The target is a MarR family transcriptional regulator from Actinomycetes, possibly a single domain of the full protein. Its site is a mostly helical surface that combines nonpolar side chains with arginines and polar amides.

Target sequence: MRSLTDTTTDQAPADPGADDDSLATQPIGYWSGVVHAAVTRHLRDAMARIDVTQPQYWVLNRVNGGPVAPSREEVVIQLTPLADGPHEIARVVDQLLHRGWLRIDAGQRLQLTDAGEAARLRLRESVTELRAVVHEGISDEEYVAALKVLRRMVANVGDNEGS

The starting design is a helical minibinder of 89 residues: MKMTKEELIDYIEEEFESLYKDGDITKNELKLALKLLEAMEKMPNLDPEIIVSDLEQIFEDLYEMEYISFETYEALDDLMDEVREMLDQ

Co-folded model of the target and the binder:
Amino acid sequence: MRSLTDTTTDQAPADPGADDDSLATQPIGYWSGVVHAAVTRHLRDAMARIDVTQPQYWVLNRVNGGPVAPSREEVVIQLTPLADGPHEIARVVDQLLHRGWLRIDAGQRLQLTDAGEAARLRLRESVTELRAVVHEGISDEEYVAALKVLRRMVANVGDNEGS
Amino acid sequence: MKMTKEELIDYIEEEFESLYKDGDITKNELKLALKLLEAMEKMPNLDPEIIVSDLEQIFEDLYEMEYISFETYEALDDLMDEVREMLDQ
């Protein structure tokens, strides 16, 4: 039986070289993590340029959407499943009220102010453009091929069927 | 024919589970969808059509923020369209 603990070398895998043989030896777990972190940071940075957090964006969208403007309680109940704790959405609504991006109307319902709507629209535009930035210089054929590989790898380890 | 909120919630729950069973959404996506549905149930006076509209908006937001794939968003959005058609009967 061979011990693999002895095979430590001082030589790292070849840097991103120009050839396919070098890439074929590199681990998918590393690169999938790098891509995930970069894309999520890009989204977060787009929001941060106008001083908005993800939960703030969810609240702004929820208040904008739907046929009837929601109450504060409705927003908190509906969005808490997405939140990092039971009090986050209530705090976010209070922050947006303090910033003047939300207001409470005579019927005790939340409305976007002009400033809140402007912020929401800038964020929506940035979010919808994220895909174009990520795809720059990548053909549809290349992208589809990459996704097919990733989806096959997920299937090989049985993630969706395991729960 | 008019559905009660309880009948609507039960129907949507069954359809979310069917999407998962058919492989259209992942287990984690099912868990999130069911939590969102439970939140809607806790609001005793919420109109069925408002439930559908609120879920559609949340699913669109999740897709735009890359929490779910396009295929998952499309399956959930198609379901909400079917539910809306049922409510209009």
């Amino acid at each position: 039986m061979r011990s693999l603990t002895d095979t430590t070398t001082d030589q790292a895998p070849a840097d991103p070289g120009a050839d396919d043989d070098s890439l074929a030896t590199q681990p998918i777990g590393y690169w999938s993590g790098v891509v995930h972190a970069a894309v999520t940071r890009h989204l977060r940075d787009a929001m941060a340029r106008i001083d908005v957090t993800q939960p703030q964006y969810w609240v702004l969208n929820r208040v904008n959407g739907g046929p009837v403007a929601p109450s504060r309680e409705e927003v908190v109940i509906q969005l808490t499943p997405l939140a990092d704790g039971p009090h986050e959405i209530a705090r976010v609504v209070d922050q947006l009220l303090h910033r003047g991006w939300l207001r409470i109307d005579a019927g005790q319902r939340l409305q976007l102010t002009d400033a809140g709507e402007a912020a929401r629209l800038r964020l929506r535009e940035s979010v919808t453009e994220l895909r174009a930035v990520v795809h720059e210089g990548i053909s549809d054929e290349e992208y589809v091929a990459a996704l097919k590989v990733l989806r096959r790898m997920v299937a090989n380890v049985g993630d969706n069927e395991g729960s | 024919m008019k559905m009660t909120k309880e009948e609507l919630i039960d129907y949507i729950e069954e359809e979310f589970e069917s999407l998962y069973k058919d492989g259209d959404i992942t287990k984690n996506e099912l868990k999130l969808a069911l939590k969102l549905l439970e939140a809607m149930e806790k609001m005793p006076n919420l109109d069925p059509e408002i439930i559908v509209s609120d879920l559609e908006q949340i699913f669109e937001d999740l897709y735009e923020m890359e929490y779910i794939s396009f295929e998952t968003y499309e399956a959930l959005d198609d379901l909400m369209d079917e539910v809306r058609e049922m409510l209009d009967q």

Its second helix lies against the target's Ile77, Pro81 and Leu82, and its third runs past the target's Arg62, Asn61 and Tyr57. All structures and binding outcomes here are computational estimates, and none has been measured. Each round edits the best design so far and is judged against it.

The first round changes binder leucine 36 to tyrosine and tyrosine 67 to phenylalanine. Leu36 rests on the target's Pro81 and Leu82, while Tyr67 hydrogen-bonds to target Gln54 and leans on Trp58. For this binder, the pair is predicted to hinder binding. No reliable pose emerges, but added bulk at 36 or the missing hydroxyl at 67 could be responsible.

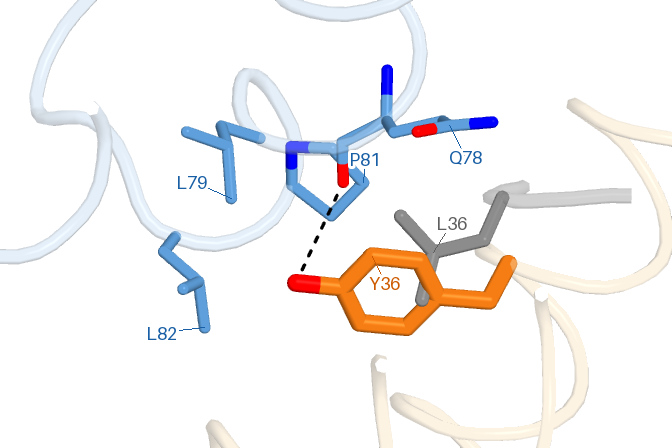
Leucine 36 to tyrosine near target Pro81 and Leu82, with the old side chain gray, the new one orange and target residues blue. Dashes in these pictures mark polar contacts in a single prediction; the description keeps to bonds found in a majority of the models.

Next come tyrosine 20 to alanine and methionine 43 to histidine. Tyr20 grazes the target's Ser163, and Met43, in a loop, lies across target Glu74, Ile77 and Gln78. With these edits, predicted binding gets worse. The variant cannot be placed with confidence; a rigid ring may fit where methionine lay less easily.

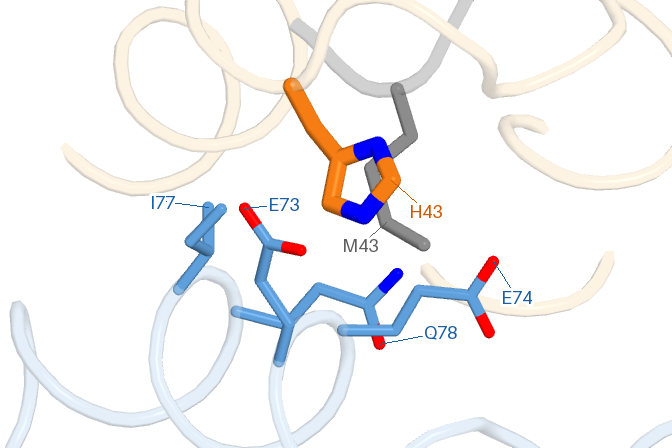
Methionine 43 to histidine near target Glu74, Ile77 and Gln78.

Round three changes methionine 43 to lysine, leucine 46 to asparagine and glutamate 66 to isoleucine. Beyond the contacts of Met43, Leu46 brushes target Glu74 and Gln78, and Glu66 brushes target Val39. In the presence of these edits, modelled binding appears diminished. The pose is uncertain, so the cause remains open.

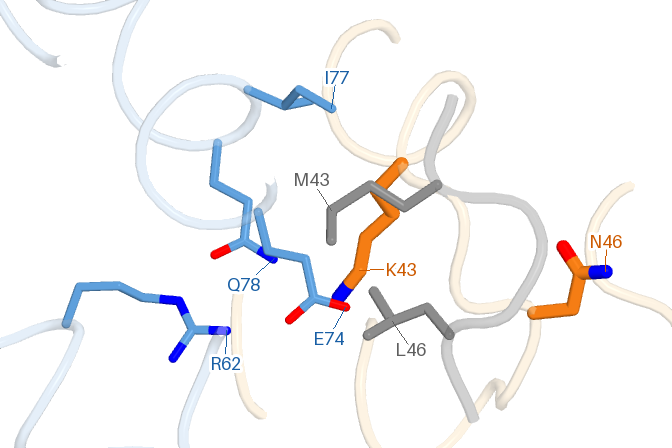
Methionine 43 to lysine and leucine 46 to asparagine near target Glu74, Ile77 and Gln78.

Round four changes glutamine 57 to serine, aspartate 61 to glutamate and glutamate 66 to lysine. Gln57 skims the target's Asn61 and Gly65, Asp61 hydrogen-bonds to that same asparagine, and Glu66 lies by target Val39. The combination appears to impair predicted binding. No dependable pose results, though a longer side chain at 61 might misplace the hydrogen bond.

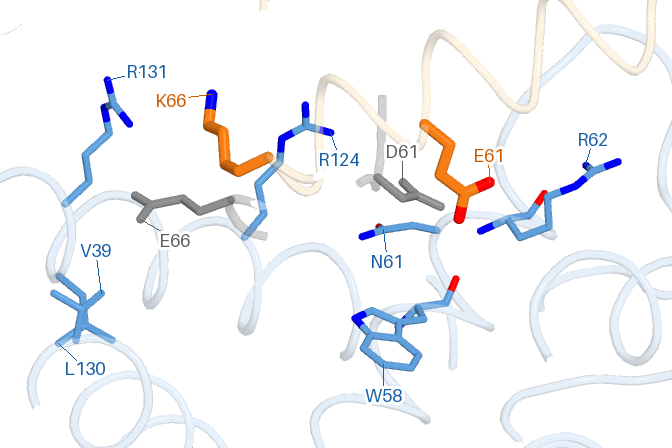
Aspartate 61 to glutamate and glutamate 66 to lysine near target Val39, Asn61 and Arg131.

Round five makes one edit, glutamine 57 to isoleucine, at the third-helix position that only skims target Asn61 and Gly65. The variant's predicted grip on the target is far tighter than before, and it becomes the best design so far. Ile57 nestles against the target's Arg62 and Gly65, and binder Ser53 now meets target Pro67, although binder Glu64 loses its salt bridge to target Arg124. Glycine has no side chain, so a compact nonpolar group can probably sit close against it and the aliphatic stem of the arginine.

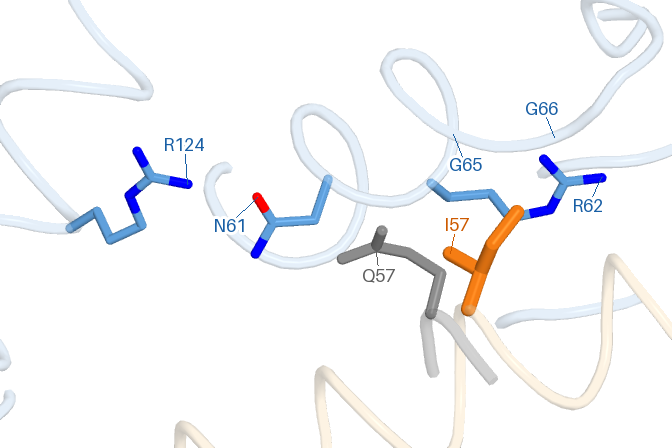
Glutamine 57 to isoleucine near target Asn61, Arg62 and Gly65.

Round six changes leucine 32 to phenylalanine and aspartate 54 to arginine. Leu32 touches the target's Leu82, while Asp54 forms a salt bridge with target Arg62 and a hydrogen bond with Gln78. Following these edits, the complex is predicted to be far less stable. It has no trustworthy pose. Repulsion between the new arginine and target Arg62 is a plausible cause, though the larger residue at 32 may contribute.

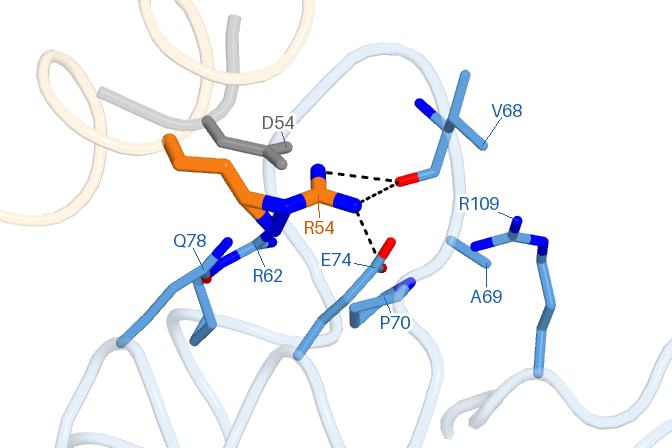
Aspartate 54 to arginine near target Arg62, Glu74 and Gln78.

Round seven changes isoleucine 25 to proline and asparagine 28 to histidine, neither of which has a lasting contact with the target. For this binder, the edits hinder predicted binding. The new residues make no lasting contact either, so the interface offers no explanation.

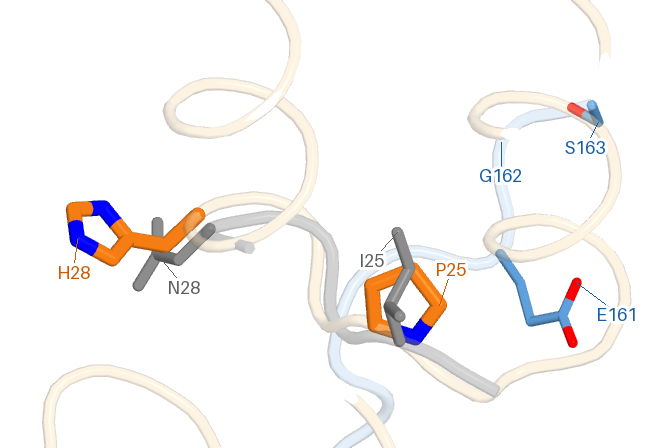
Asparagine 28 to histidine and isoleucine 25 to proline, with target Glu161, Gly162 and Ser163.

Round eight changes glutamate 66 to tyrosine. In the best design so far, this loop residue forms a salt bridge with the target's Arg131. With this edit, computed binding gets worse. Tyr66 settles on target Val39 and Leu130, and other contacts appear, including binder Glu71 against target Arg151. The charge pair is presumably worth more than the packing that replaces it.

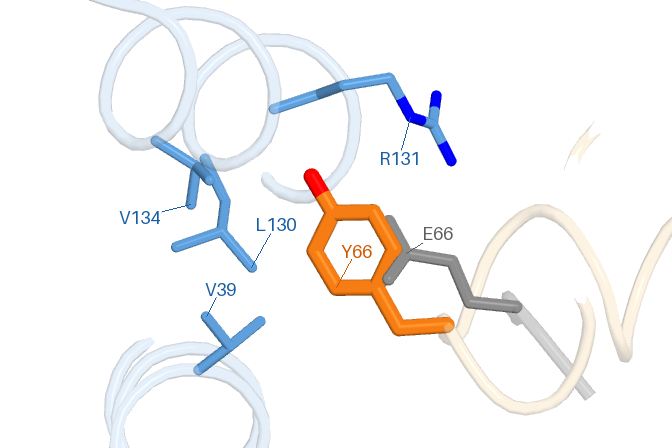
Glutamate 66 to tyrosine near target Val39, Leu130 and Arg131.

Round nine changes lysine 35 to tryptophan, leucine 36 to serine and glutamate 64 to glutamine. Lys35 grazes the target's Pro81 and Leu36 rests on it, while Glu64 hydrogen-bonds to target Tyr57 and has a backbone hydrogen bond with Arg131. In the presence of these edits, predicted binding is greatly diminished. The pose is unresolved; lost nonpolar contact at 36 and lost charge at 64 are both candidates.

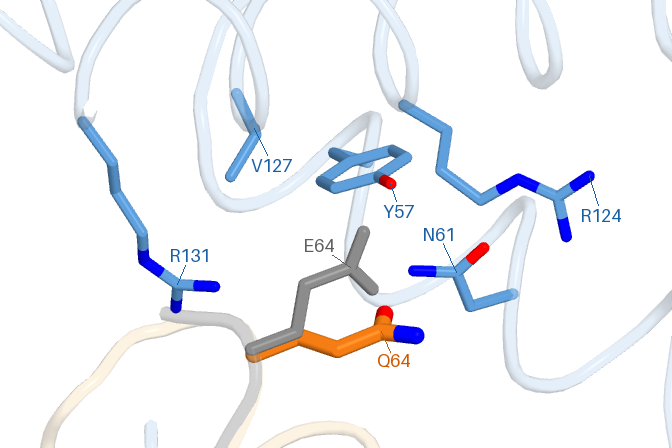
Glutamate 64 to glutamine, laid onto the earlier design's pose, near target Tyr57, Arg124 and Arg131.

Round ten changes isoleucine 25 to arginine, asparagine 28 to serine and aspartate 61 to serine. Only Asp61 has a steady partner, the target's Asn61. The set appears to impair modelled binding. Ser61 keeps the hydrogen bond but no longer packs against the asparagine, and binder Glu64 stops packing on target Tyr57. Serine may be too small here, although the edits cannot be separated.

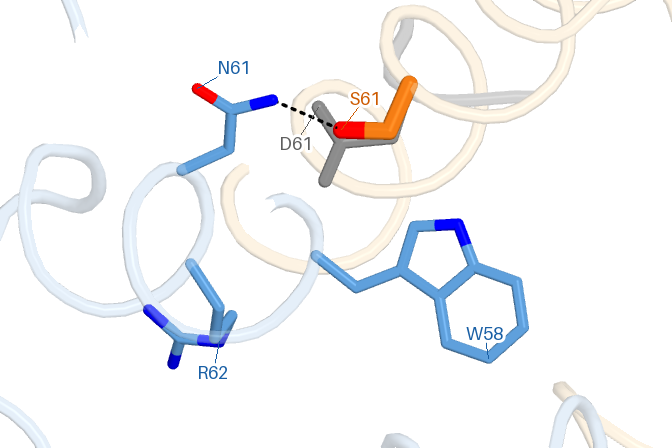
Aspartate 61 to serine near target Trp58, Asn61 and Arg62.

Round eleven changes asparagine 28 to aspartate, aspartate 61 to threonine and tyrosine 67 to lysine. Asn28 has no regular partner, Asp61 bonds to target Asn61, and Tyr67 leans on target Trp58. The variant's predicted grip is about as tight as before, and it is not carried forward. Thr61 keeps the hydrogen bond and reaches Trp58, which Lys67 leaves. Binder Glu64 regains target Arg124, but binder Glu66 loses target Arg131, so gains and losses may cancel.

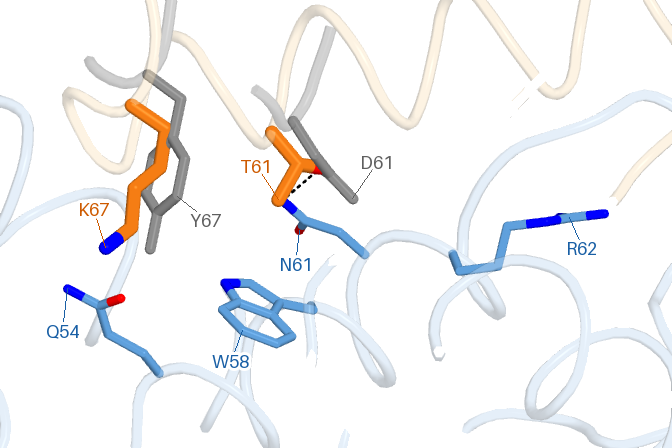
Aspartate 61 to threonine and tyrosine 67 to lysine near target Gln54, Trp58 and Asn61.

Round twelve changes isoleucine 57 to tyrosine, where the binder fits against target Arg62 and Gly65. Following this edit, the predicted complex is much less stable. No convincing pose is found, and the likely reason is that the ring is too large for so close an approach.

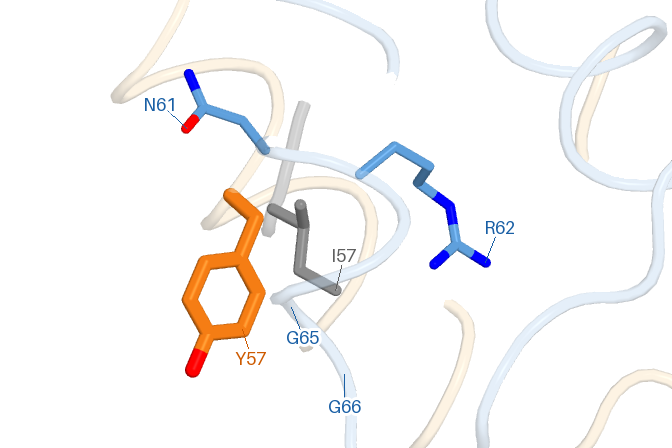
Isoleucine 57 to tyrosine near target Arg62, Gly65 and Gly66.

Round thirteen changes glutamate 49 to lysine and aspartate 61 to threonine. Glu49 makes no persistent contact, and Asp61 bonds to the target's Asn61. For this binder, the pair is predicted to help binding, and both edits are carried forward. Thr61 again adds packing on target Trp58 to the hydrogen bond, and binder Glu64 engages target Asn61 and Arg124. Threonine's hydroxyl and methyl seem suited to this mixed surface, but Lys49, though it gains no contact, may share the credit.

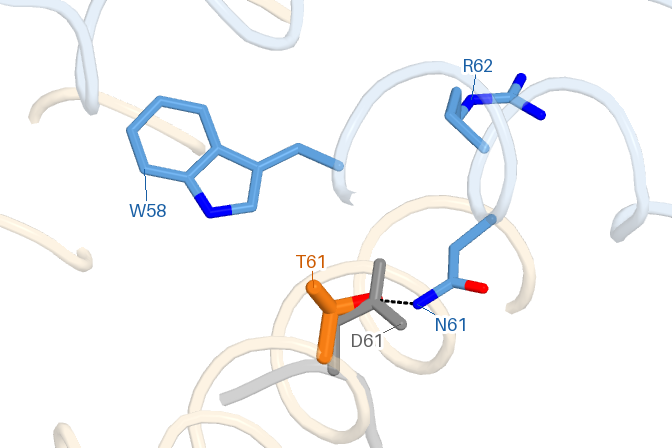
Aspartate 61 to threonine near target Trp58, Asn61 and Arg62.

Round fourteen changes isoleucine 57 to lysine and tyrosine 63 to arginine. Ile57 sits on target Arg62 and Gly65, and Tyr63 grazes target Arg131. With these edits, predicted binding gets far worse. Lys57 gives up that packing and only brushes the target's Asn61 and Asn64, while Arg63 lies close to the like charge of Arg131. Both changes probably cost something.

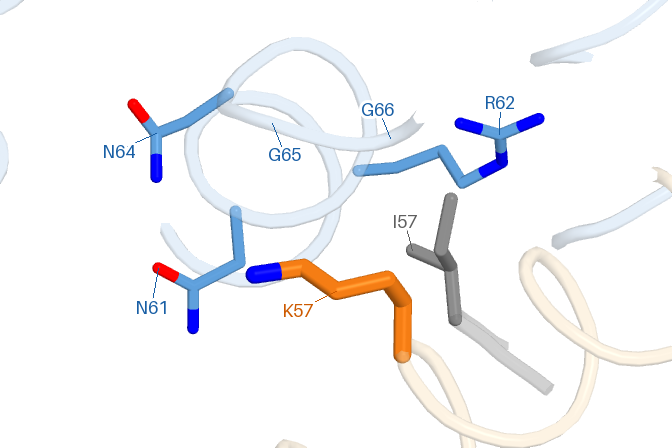
Isoleucine 57 to lysine near target Asn61, Arg62, Asn64 and Gly65.

Round fifteen changes lysine 35 to arginine, isoleucine 57 to threonine and tyrosine 67 to methionine. Lys35 lies on target Pro81, Ile57 on Arg62 and Gly65, and Tyr67 bonds to Gln54 and leans on Trp58. In the presence of these edits, computed binding appears largely unaffected, and they are not kept. Each replacement preserves the packing. Arg35 and Thr57 add hydrogen bonds to the target backbone at Pro81 and Gly66, while Met67 loses the bond to Gln54. Threonine, branched like isoleucine, may fill the same space.

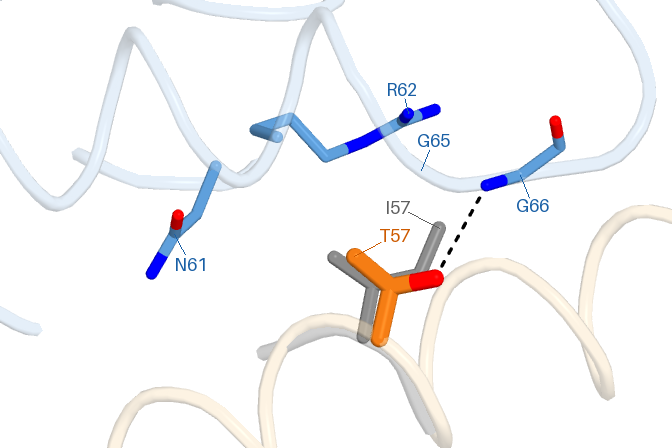
Isoleucine 57 to threonine near target Arg62, Gly65 and Gly66.

Round sixteen changes methionine 43 to threonine, isoleucine 50 to leucine and aspartate 54 to asparagine. Met43 covers target Glu74, Ile77 and Gln78, Ile50 touches target Val68, and Asp54 pairs with target Arg62 and Gln78. The set appears to improve predicted binding and is carried forward. Thr43 hydrogen-bonds to Gln78, Leu50 reaches target Pro67 as well as Val68, and Asn54 hydrogen-bonds to Arg62 and Gln78. No edit can be credited alone, but the salt bridge at 54 seems dispensable in this combination.

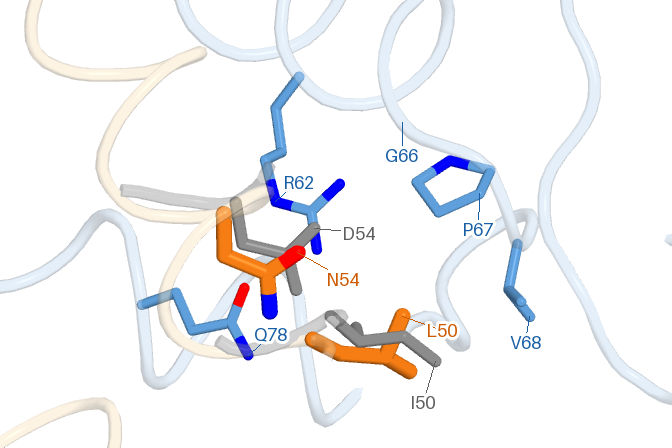
Aspartate 54 to asparagine and isoleucine 50 to leucine near target Arg62, Pro67, Val68 and Gln78.

Round seventeen changes glutamate 64 to histidine, glutamate 66 to valine and glutamate 71 to glutamine. These residues form salt bridges with the target's Arg124, Arg131 and Arg151, respectively. The variant's predicted grip is far looser than before. His64 only hydrogen-bonds to Arg124, Val66 scarcely reaches Arg131, and Gln71 has no steady partner. New contacts between binder Tyr63 and Arg131 apparently cannot make up for the lost charge pairs.

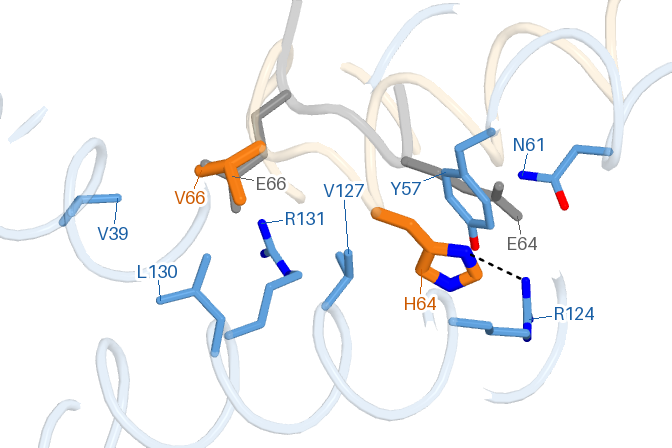
Glutamate 64 to histidine and glutamate 66 to valine near target Tyr57, Arg124 and Arg131.

Round eighteen changes leucine 32 to glutamine, alanine 39 to leucine and isoleucine 57 to phenylalanine. Leu32 touches target Leu82, Ala39 fits against target Ile77, Gln78 and Pro81, and Ile57 against target Arg62 and Gly65. Following these edits, the modelled complex is far less stable and has no well-defined pose. Phenylalanine probably crowds position 57 as tyrosine seems to, though bulk at 39 or polarity at 32 could also matter.

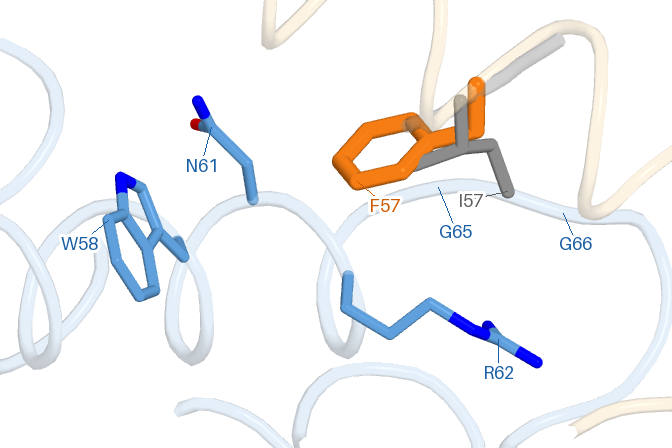
Isoleucine 57 to phenylalanine, laid onto the earlier design's pose, near target Asn61, Arg62 and Gly65.

The best design overall is that of round sixteen, which carries Thr43, Lys49, Leu50, Asn54, Ile57 and Thr61. It has a confidently modelled interface and is predicted to bind far better than the start.

Its sequence is: MKMTKEELIDYIEEEFESLYKDGDITKNELKLALKLLEAMEKTPNLDPKLIVSNLEIIFETLYEMEYISFETYEALDDLMDEVREMLDQ

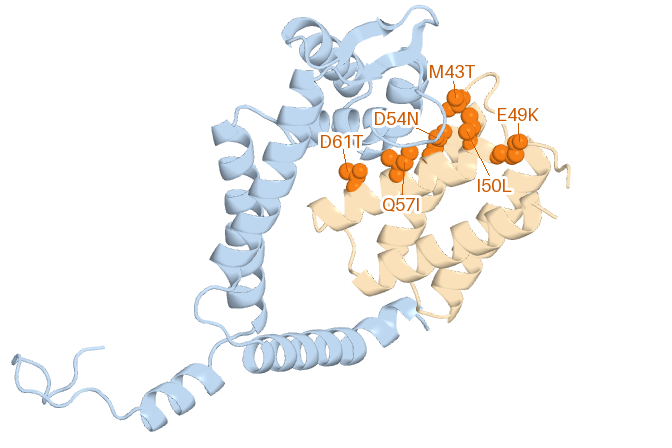
The whole final complex, with the target pale blue, the binder pale orange and side chains that differ from the start as orange spheres.

The predictions favor a binder whose third helix fits closely against this target. The clearest preference is for a compact, branched side chain at binder position 57, such as isoleucine, against target Arg62 and Gly65. From combined edits, they also favor threonine at 61 beside target Trp58 and Asn61, leucine at 50 on target Pro67 and Val68, and small hydrogen-bonding residues at 43 and 54 around target Gln78. Binder Leu32, Leu36 and Ala39 supply nonpolar contact along the target's Ile77, Pro81 and Leu82, and binder Met65 and Tyr67 cover its Tyr57 and Trp58. Glutamates at 64, 66 and 71 are favored opposite the target's Arg124, Arg131 and Arg151, with only 66 tested alone. The predictions argue against an aromatic ring at 57 and against removing these acids, and, less directly, against positive charges at 54, 57 or 63 beside the target's arginines.